The target is a DUF4826 domain-containing protein from Pseudoalteromonas.
Target sequence: MTNQDTQINEEELQQQIAQWQHTALQTAQKYLAEKGILGLNIQATESRTLPPVCGVWKIKDNKGKGYWVISGKMPTDSMPVSGAATARDALKHFSYQWQMKADKILNAERVDPMQVDYANILIHHAQGLYELADNEQLWANEAS
Starting binder design: MSAEERARVEARLAQAKKNQEVLKRNLARVKAKHKADMADGGVGEEQLIQSKRQVGVVGRMLSDVDKEIARLEAKLAQ

Folding the sequences together gives this model.
Amino acid sequence: MTNQDTQINEEELQQQIAQWQHTALQTAQKYLAEKGILGLNIQATESRTLPPVCGVWKIKDNKGKGYWVISGKMPTDSMPVSGAATARDALKHFSYQWQMKADKILNAERVDPMQVDYANILIHHAQGLYELADNEQLWANEAS
Amino acid sequence: MSAEERARVEARLAQAKKNQEVLKRNLARVKAKHKADMADGGVGEEQLIQSKRQVGVVGRMLSDVDKEIARLEAKLAQ
């Protein structure tokens, strides 16, 4: 009884994770496509998902240029693949970039309340990315 | 150290110093927010916990950047 209930709950959880991953990947692909970056090839072995929070996707375009893209429960963003060696490293770099972006907004000569709210959202999510990257348990079996 | 390696370390150091200045300002901002939350009798416990957590995480990010700056400066001194 208990073991079968646990297995059923595990199957439901795996389906929810897969659905979340599919949605997060589609968000990342759409983000690059809206920027005119086409012919996307997902580097699955170098990408990392941390459901239900974020996916960090290594993606190559049809010209062979590489990008790191982050999507999930935060704003979607990207950087050139040269900006980070691994998905874990990319999380740290996104966290610093979002701190810098927020600071630029907040130090502008004129800032409306909507921009202040966005900057605070960036600071909040940058902190979350840093916490994920700093959690050794999440990365303990990462390939060297 | 080769000239190319030195240039890379110098570039990393410059970026780390920019991150440090940004984090100092953002740390001051989240500290002010938490202080305001503590003074506001109307905020709930969850909001106080969240604003205190923000101070802790940004403080740790700054501490880690300080350590990276020290490490990179030591590398350049070799």
Every structure here is a computed model, and every effect on binding is an estimate drawn from such models; none of it has been tested in the laboratory.

Q: The starting design is our first template. On the binder's second helix, Val57 rests against Gln127 and Glu131 of the target. Could V57T cost the binder some of its grip?

A: No, the predicted grip tightens, by a plain margin. Thr57 still lies against Gln127 and Glu131, adds contact with the target's Tyr130, and hydrogen-bonds to Glu131. The binder's Met61 also gains contact with Gln99. The likely reason is polarity: threonine is about the size of valine but carries a hydroxyl, which suits a neighbour like glutamate. V57T is carried forward, and this mutant becomes the template.

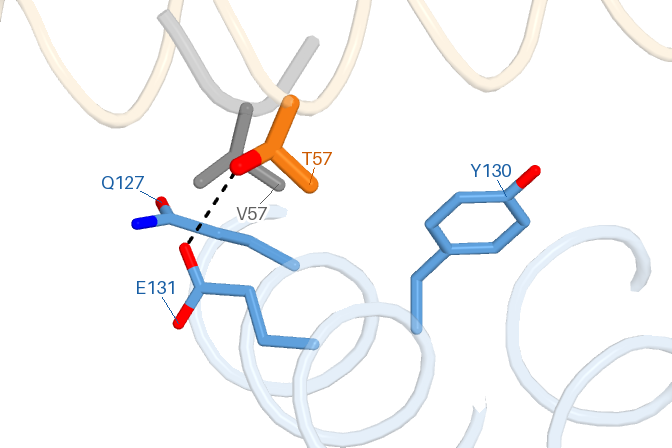
Close-up of V57T, with the old side chain in gray, the new one in orange and the target's Gln127, Tyr130 and Glu131 in blue. Throughout, dashed lines are the polar contacts of just the one model drawn; the text counts only contacts that most of the models share.

Q: Further along the same helix, the binder's Asp64 hydrogen-bonds to Tyr130 of the target. Summarise the binding consequence of D64L.

A: Much reduced binding, according to the prediction. The model no longer settles on a reliable way of docking, so no new contacts can be read for Leu64. A plausible reason is that leucine has no polar group with which to replace aspartate's hydrogen bond to Tyr130. The template stays as it was.

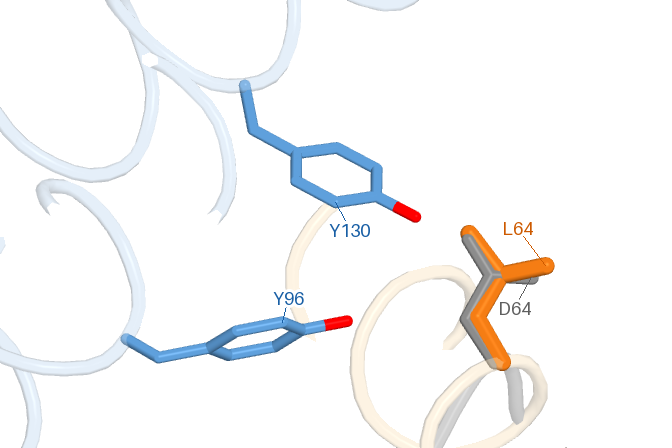
Close-up of D64L laid onto the earlier design's pose, near the target's Tyr96 and Tyr130.

Q: Now take three mutations together: Q15D, D64L and V65L. In the template, Gln15 on the first helix makes only a glancing contact with the target's Met100, Asp64 hydrogen-bonds to Tyr130, and Val65 sits against Tyr96. Does this mutant reduce binding to the target?

A: Yes, the model expects a large reduction. Again there is no dependable docked arrangement, so the new side chains' contacts remain unknown. D64L is already predicted to be very harmful alone, and its loss of a polar partner for Tyr130 may explain much of this result. What Q15D and V65L contribute cannot be separated out. The template is unchanged.

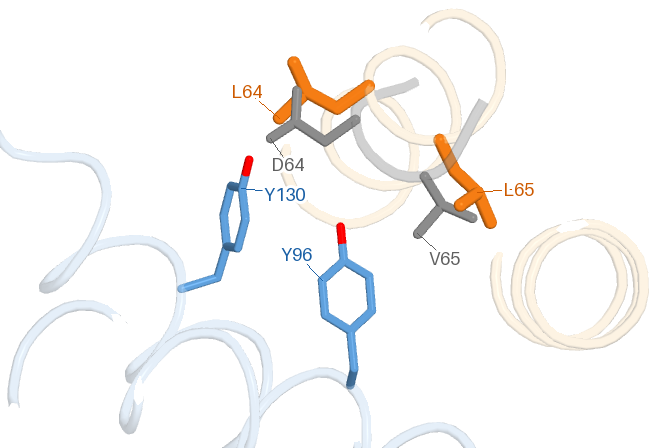
Close-up of D64L and V65L beside the target's Tyr96 and Tyr130.

Q: Suppose position 64 receives a large aromatic residue that does have a hydroxyl. Asp64 still hydrogen-bonds to Tyr130 in the template. Could D64Y cost the binder some of its grip?

A: Yes, the predicted grip loosens greatly. The model gives no trustworthy placement, so we cannot say what Tyr64 touches. Tyrosine can hydrogen-bond, so polarity alone does not settle the matter; its much greater bulk, and the loss of aspartate's charge, may be what this spot tolerates poorly. The template keeps Asp64.

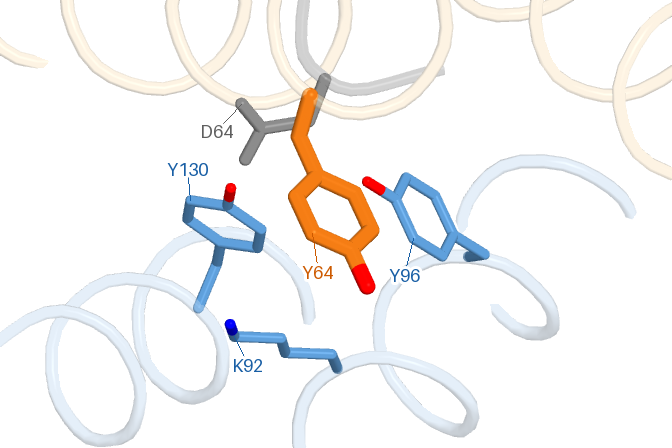
Close-up of D64Y, with the target's Lys92, Tyr96 and Tyr130.

Q: Back on the first helix, the binder's Lys18 only brushes the target's Met100. Summarise the binding consequence of K18Y.

A: Reduced binding, by a plain margin in the prediction. Tyr18 does lie firmly against Met100, as one might hope of a large aromatic ring. Elsewhere, though, the binder's Asn26 loses its contact with Ile123, and Met61 loses Gln99. The new contact probably does not repay those losses. The template is retained.

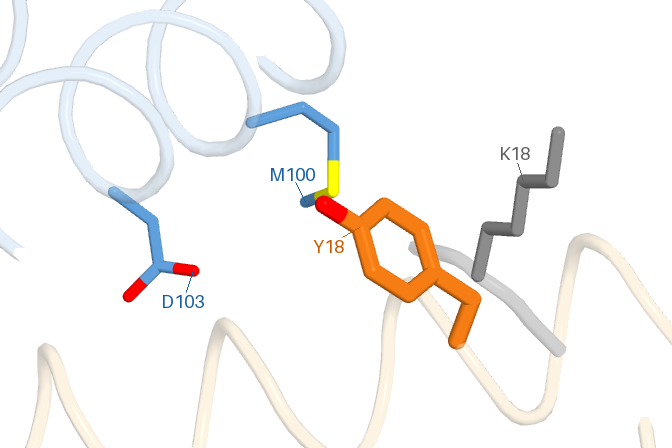
Close-up of K18Y near the target's Met100 and Asp103.

Q: Also on the first helix, Arg25 lies against the target's Asp103 and forms a salt bridge with it. Does R25H reduce binding?

A: Yes, it plainly reduces it in the model. His25 keeps a hydrogen bond to Asp103, but the salt bridge is gone, and the binder's Asn26 no longer meets Ile123. The simplest inference concerns charge: histidine is often neutral, so it is a weaker partner for an acidic residue than arginine, which is reliably positive. Arg25 stays in the template.

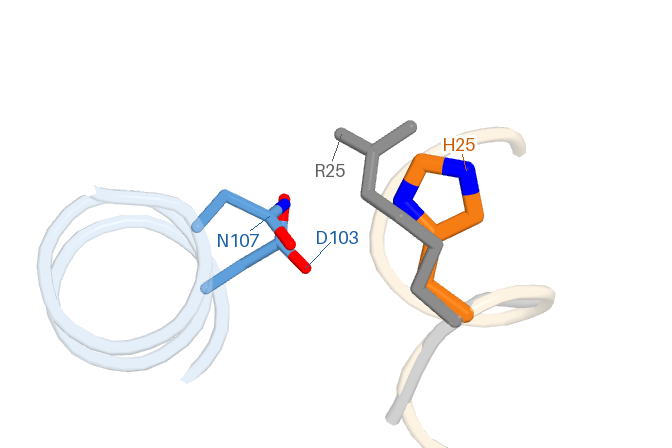
Close-up of R25H, with the target's Asp103 and Asn107.

Q: The next mutant combines R25K, T57V and R60Q. Arg25 has its salt bridge and close contact with Asp103. Thr57 touches Gln127, Tyr130 and Glu131 and hydrogen-bonds to Glu131. Arg60, on the second helix, forms a salt bridge with the target's Asp134. Could the trio cost the binder some of its grip?

A: Yes, a large loss of grip is predicted. Lys25 preserves the salt bridge to Asp103. Val57 keeps its three neighbours but not the hydrogen bond, while Gln60 merely grazes Tyr130 and has no salt bridge. Asn26 also loses Ile123. Fewer polar and charged links to the target's acidic residues may account for the drop, though the three mutations cannot be ranked against one another. The template remains in place.

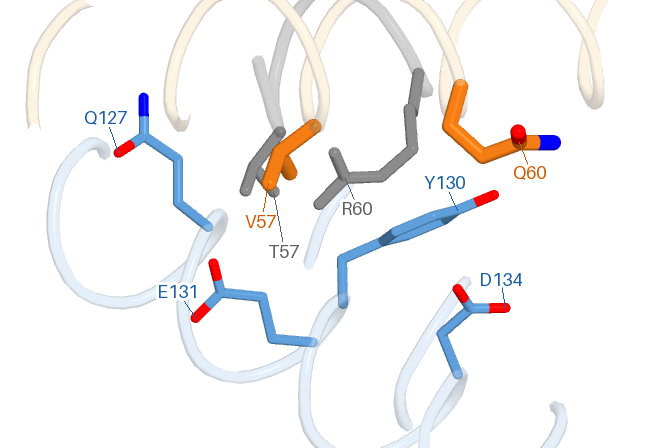
Close-up of T57V and R60Q beside the target's Gln127, Tyr130, Glu131 and Asp134.

Q: What if position 64 is given a small polar residue? Asp64 hydrogen-bonds to Tyr130 in the template. Summarise the binding consequence of D64S.

A: Reduced binding, with a plain loss in the prediction. This time the docked arrangement can be read: Ser64 has only faint contact with Tyr96 and Tyr130, and the hydrogen bond is missing. Serine is polar but shorter than aspartate, so it may simply not reach its partner. The template holds on to Asp64.

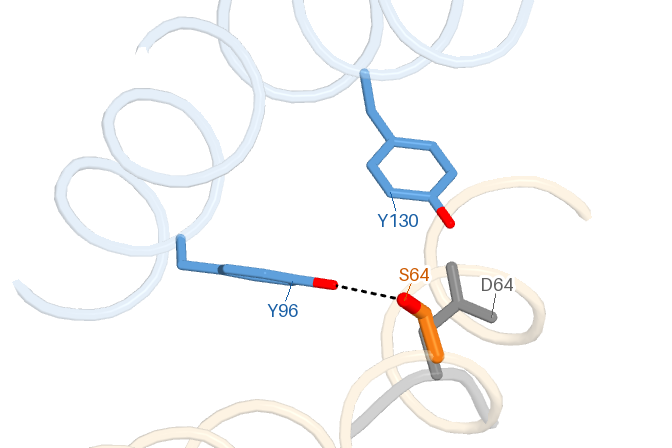
Close-up of D64S near the target's Tyr96 and Tyr130.

Q: Consider R29E, R60A and D64N in one mutant. Arg29, on the first helix, forms a salt bridge with Asp103 and rests against Leu106. Arg60 pairs with Asp134, and Asp64 hydrogen-bonds to Tyr130. Does this combination reduce binding?

A: Yes, the estimate is a large reduction. No reliable docked model emerges, so the replacements' contacts are unknown. Charge offers a reasonable explanation: the mutant removes two positive residues that face target acids, and puts a negative one in place of Arg29. How much each mutation matters is not resolved. The template carries on unchanged.

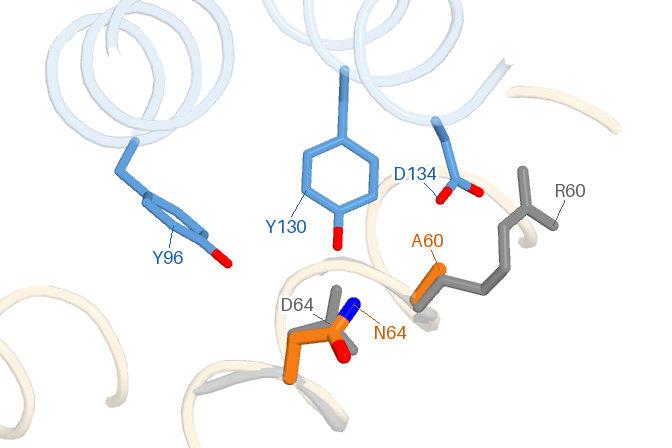
Close-up of R60A and D64N laid onto the earlier design's pose, with the target's Tyr96, Tyr130 and Asp134.

Q: Another trio is L23I, N26F and D64I. On the first helix, Leu23 nestles against Tyr96 and Gln99, while Asn26 hydrogen-bonds to both the side chain and the backbone of Gln99 and touches Ile123. Asp64 has its hydrogen bond to Tyr130. Could these mutations cost the binder some of its grip?

A: Yes, and heavily, as far as the model can tell. It finds no docking it can stand behind. Phenylalanine and isoleucine cannot make the side-chain hydrogen bonds that asparagine and aspartate supply, which may be the core of the problem. L23I is a gentler change, but its share is untested. The template is kept.

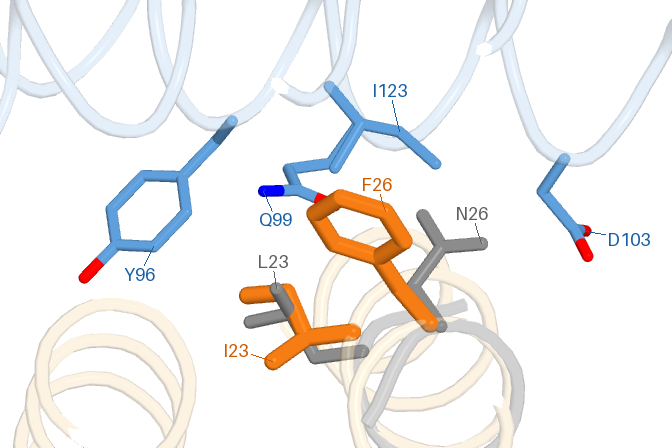
Close-up of L23I and N26F laid onto the earlier design's pose, near the target's Tyr96, Gln99, Asp103 and Ile123.

Q: The binder's Gln15 has just a slight contact with Met100. Summarise the binding consequence of Q15Y.

A: Essentially unaltered binding is predicted. Tyr15 settles against Met100, and the binder's Lys18 and Asn19 join it there, while Val58 gains Gln127. On the other side of the ledger, Asn26 loses its hydrogen bond to the Gln99 backbone and its contact with Ile123, and Arg29 loses Leu106. The gains and losses perhaps cancel. With no advantage to adopt, the template stays.

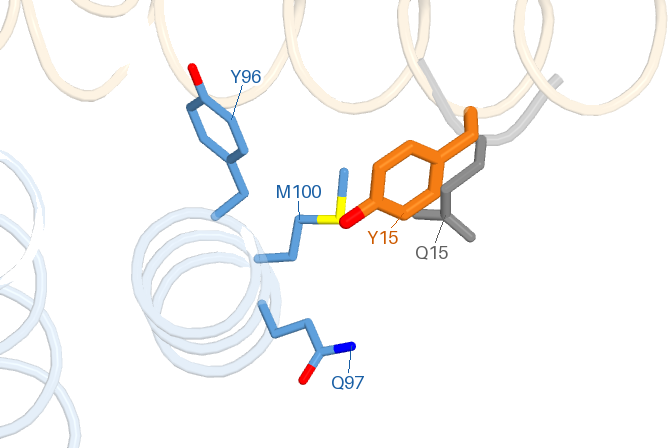
Close-up of Q15Y, with the target's Tyr96, Gln97 and Met100.

Q: Val22, in the middle of the first helix's contact face, touches Gln99, Met100 and Asp103. Does V22K reduce binding to the target?

A: Yes, the model gives a plain reduction. Lys22 keeps only Met100. Asn19 gains Met100, Arg53 gains Gln127 and Arg60 gains Tyr130, but Leu23 loses Gln99, and Asn26 loses both Ile123 and its bond to the Gln99 backbone. A long, charged side chain probably fits this close-packed spot less well than a compact nonpolar one. Val22 remains in the template.

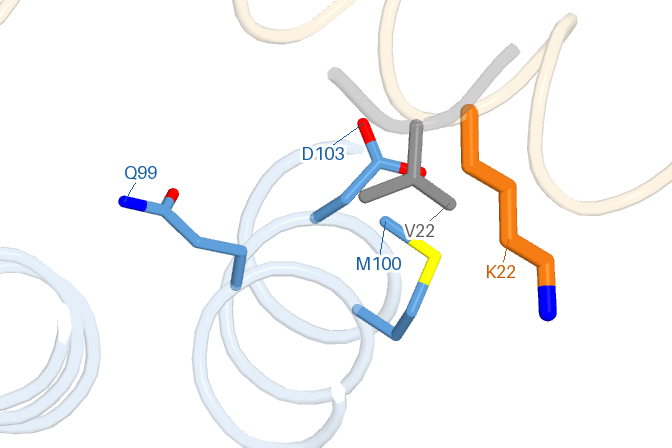
Close-up of V22K beside the target's Gln99, Met100 and Asp103.

Q: On the second helix, the binder's Gln54 lies against Gln127. Could Q54I cost the binder some of its grip?

A: No, the predicted grip tightens by a large margin. Ile54 keeps Gln127 and adds His124, and the binder's Arg29 gains a hydrogen bond to Asn107. Asp64 now comes near the target's Asp134, an unfavourable pairing of like charges, yet the overall estimate still improves strongly. Isoleucine's nonpolar bulk likely suits a position that works by contact rather than by hydrogen bonding. Q54I is carried forward, and the template now holds both Thr57 and Ile54.

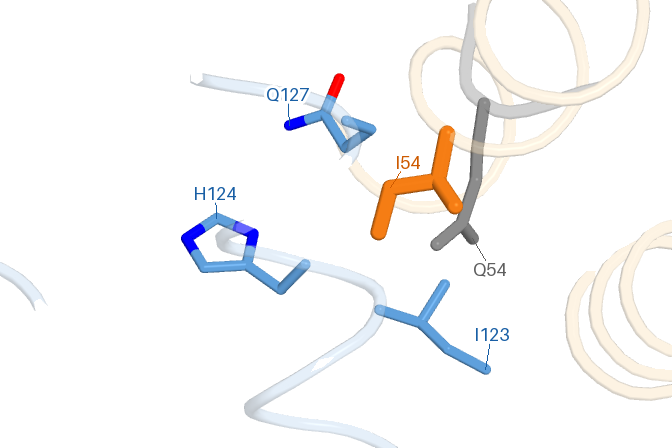
Close-up of Q54I, with the target's Ile123, His124 and Gln127.

Q: Three more mutations arrive together: N26E, M38Q and R53H. Asn26 hydrogen-bonds to Gln99's side chain and backbone and touches Ile123. Met38 has no steady contact with the target. Arg53, on the second helix, forms a salt bridge with Glu131 and lies against it. Summarise the binding consequence.

A: Greatly reduced binding, by the model's estimate. The docked arrangement is no longer dependable, so the new contacts stay unread. One possible cause is that a longer, negatively charged glutamate disturbs the snug polar contacts of Asn26. Still, no mutation is isolated here, and the blame remains open. The template does not change.

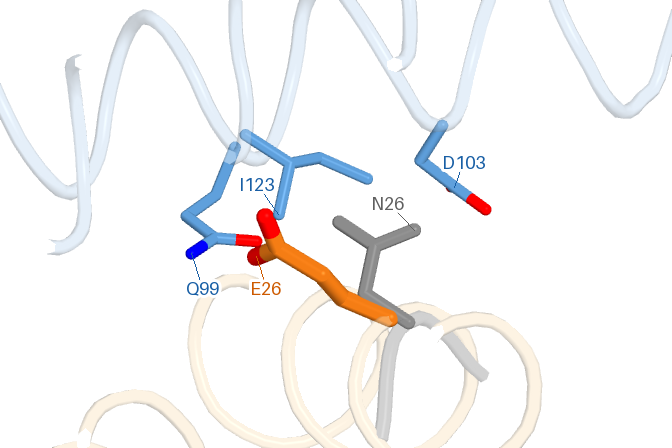
Close-up of N26E laid onto the earlier design's pose, near the target's Gln99, Asp103 and Ile123.

Q: Now N19E, V22A and R53H. Asn19 rests against Tyr96. Val22 touches Gln99, Met100 and Asp103. Arg53 has its salt bridge and close contact with Glu131. Does this mutant reduce binding?

A: No, the model predicts a plain increase. Glu19 keeps Tyr96 and adds Met100. Ala22 retains Met100 and Asp103 but gives up Gln99. His53 stays close to Glu131 through a hydrogen bond, and Arg60 now forms a salt bridge with Glu131 and touches Tyr130. There are costs: Arg29 loses its bond to Asn107, and Gln50 loses its contact and hydrogen bond with His124. Arg60's new charge pairing may help offset them, but credit belongs to the trio as a whole. All three mutations join the template.

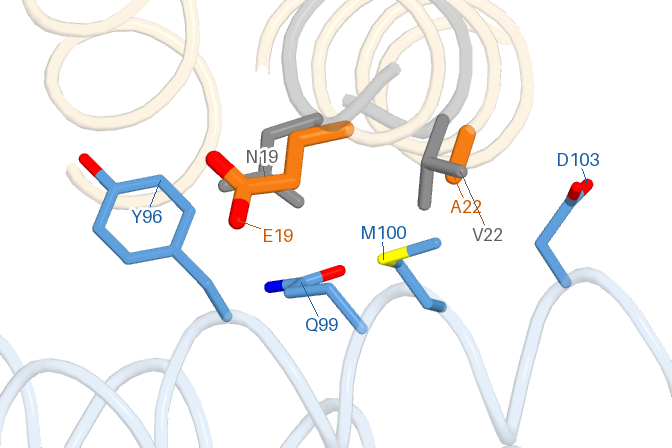
Close-up of N19E and V22A, with the target's Tyr96, Gln99, Met100 and Asp103.

Q: Lys18 still only skims Met100. Could K18L cost the binder some of its grip?

A: No, the grip is predicted to stay about as before. Leu18 has the same slight contact with Met100 that lysine had. A side chain that meets so little of the target probably has little influence, even when its charge is removed. The template is kept as it stands.

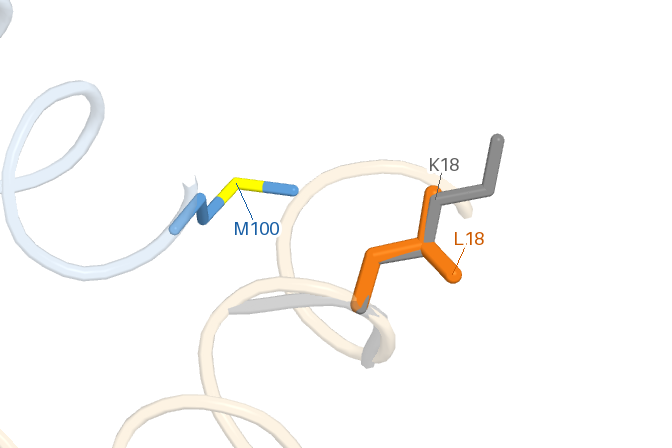
Close-up of K18L beside the target's Met100.

Q: Which design, then, stands as the overall best?

A: It is the template carrying V57T, Q54I, N19E, V22A and R53H, predicted to bind far better than the starting design.
Final sequence: MSAEERARVEARLAQAKKEQEALKRNLARVKAKHKADMADGGVGEEQLIQSKHIVGTVGRMLSDVDKEIARLEAKLAQ

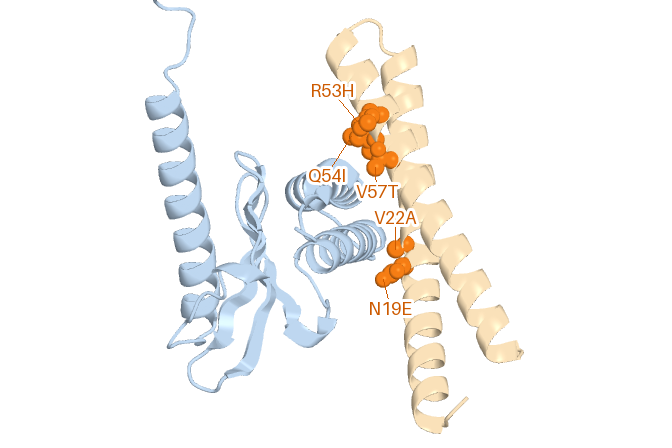
The whole final complex, with the target in pale blue, the binder in pale orange, and the side chains that differ from the start as orange spheres.

Q: What does this target want from a binder?

A: The predictions favor two helices with different duties. On the first, Leu23 and a small nonpolar residue at 22 fit against Tyr96, Gln99, Met100 and Asp103; lysine at 22 is disfavored. Arg25 and Arg29 answer the acidic Asp103, and histidine at 25 is a weaker substitute. Asn26 bonds to Gln99, and both mutants that replace it fare badly, though always with other changes alongside.

On the second helix, the predictions favor nonpolar Ile54 against Gln127 and a small hydroxyl-bearing Thr57 beside Glu131. A positive residue at 60 can pair with the target's acids, though its value is never isolated. Met61 and Val65 contribute contact around Tyr96. Asp64 is the clearest case for restraint: leucine, tyrosine and serine are each predicted to be worse there on their own, so its hydrogen bond to Tyr130 looks worth protecting.

Glu19 and His53 come as part of a favorable trio, so neither has earned separate credit. At the edge, near Met100, positions 15 and 18 offer little: added bulk brings no predicted gain, and tyrosine at 18 brings a loss. The broad advice is to match the acids with positive charge, keep the specific hydrogen bonds, and avoid buying one new contact at the expense of several old ones.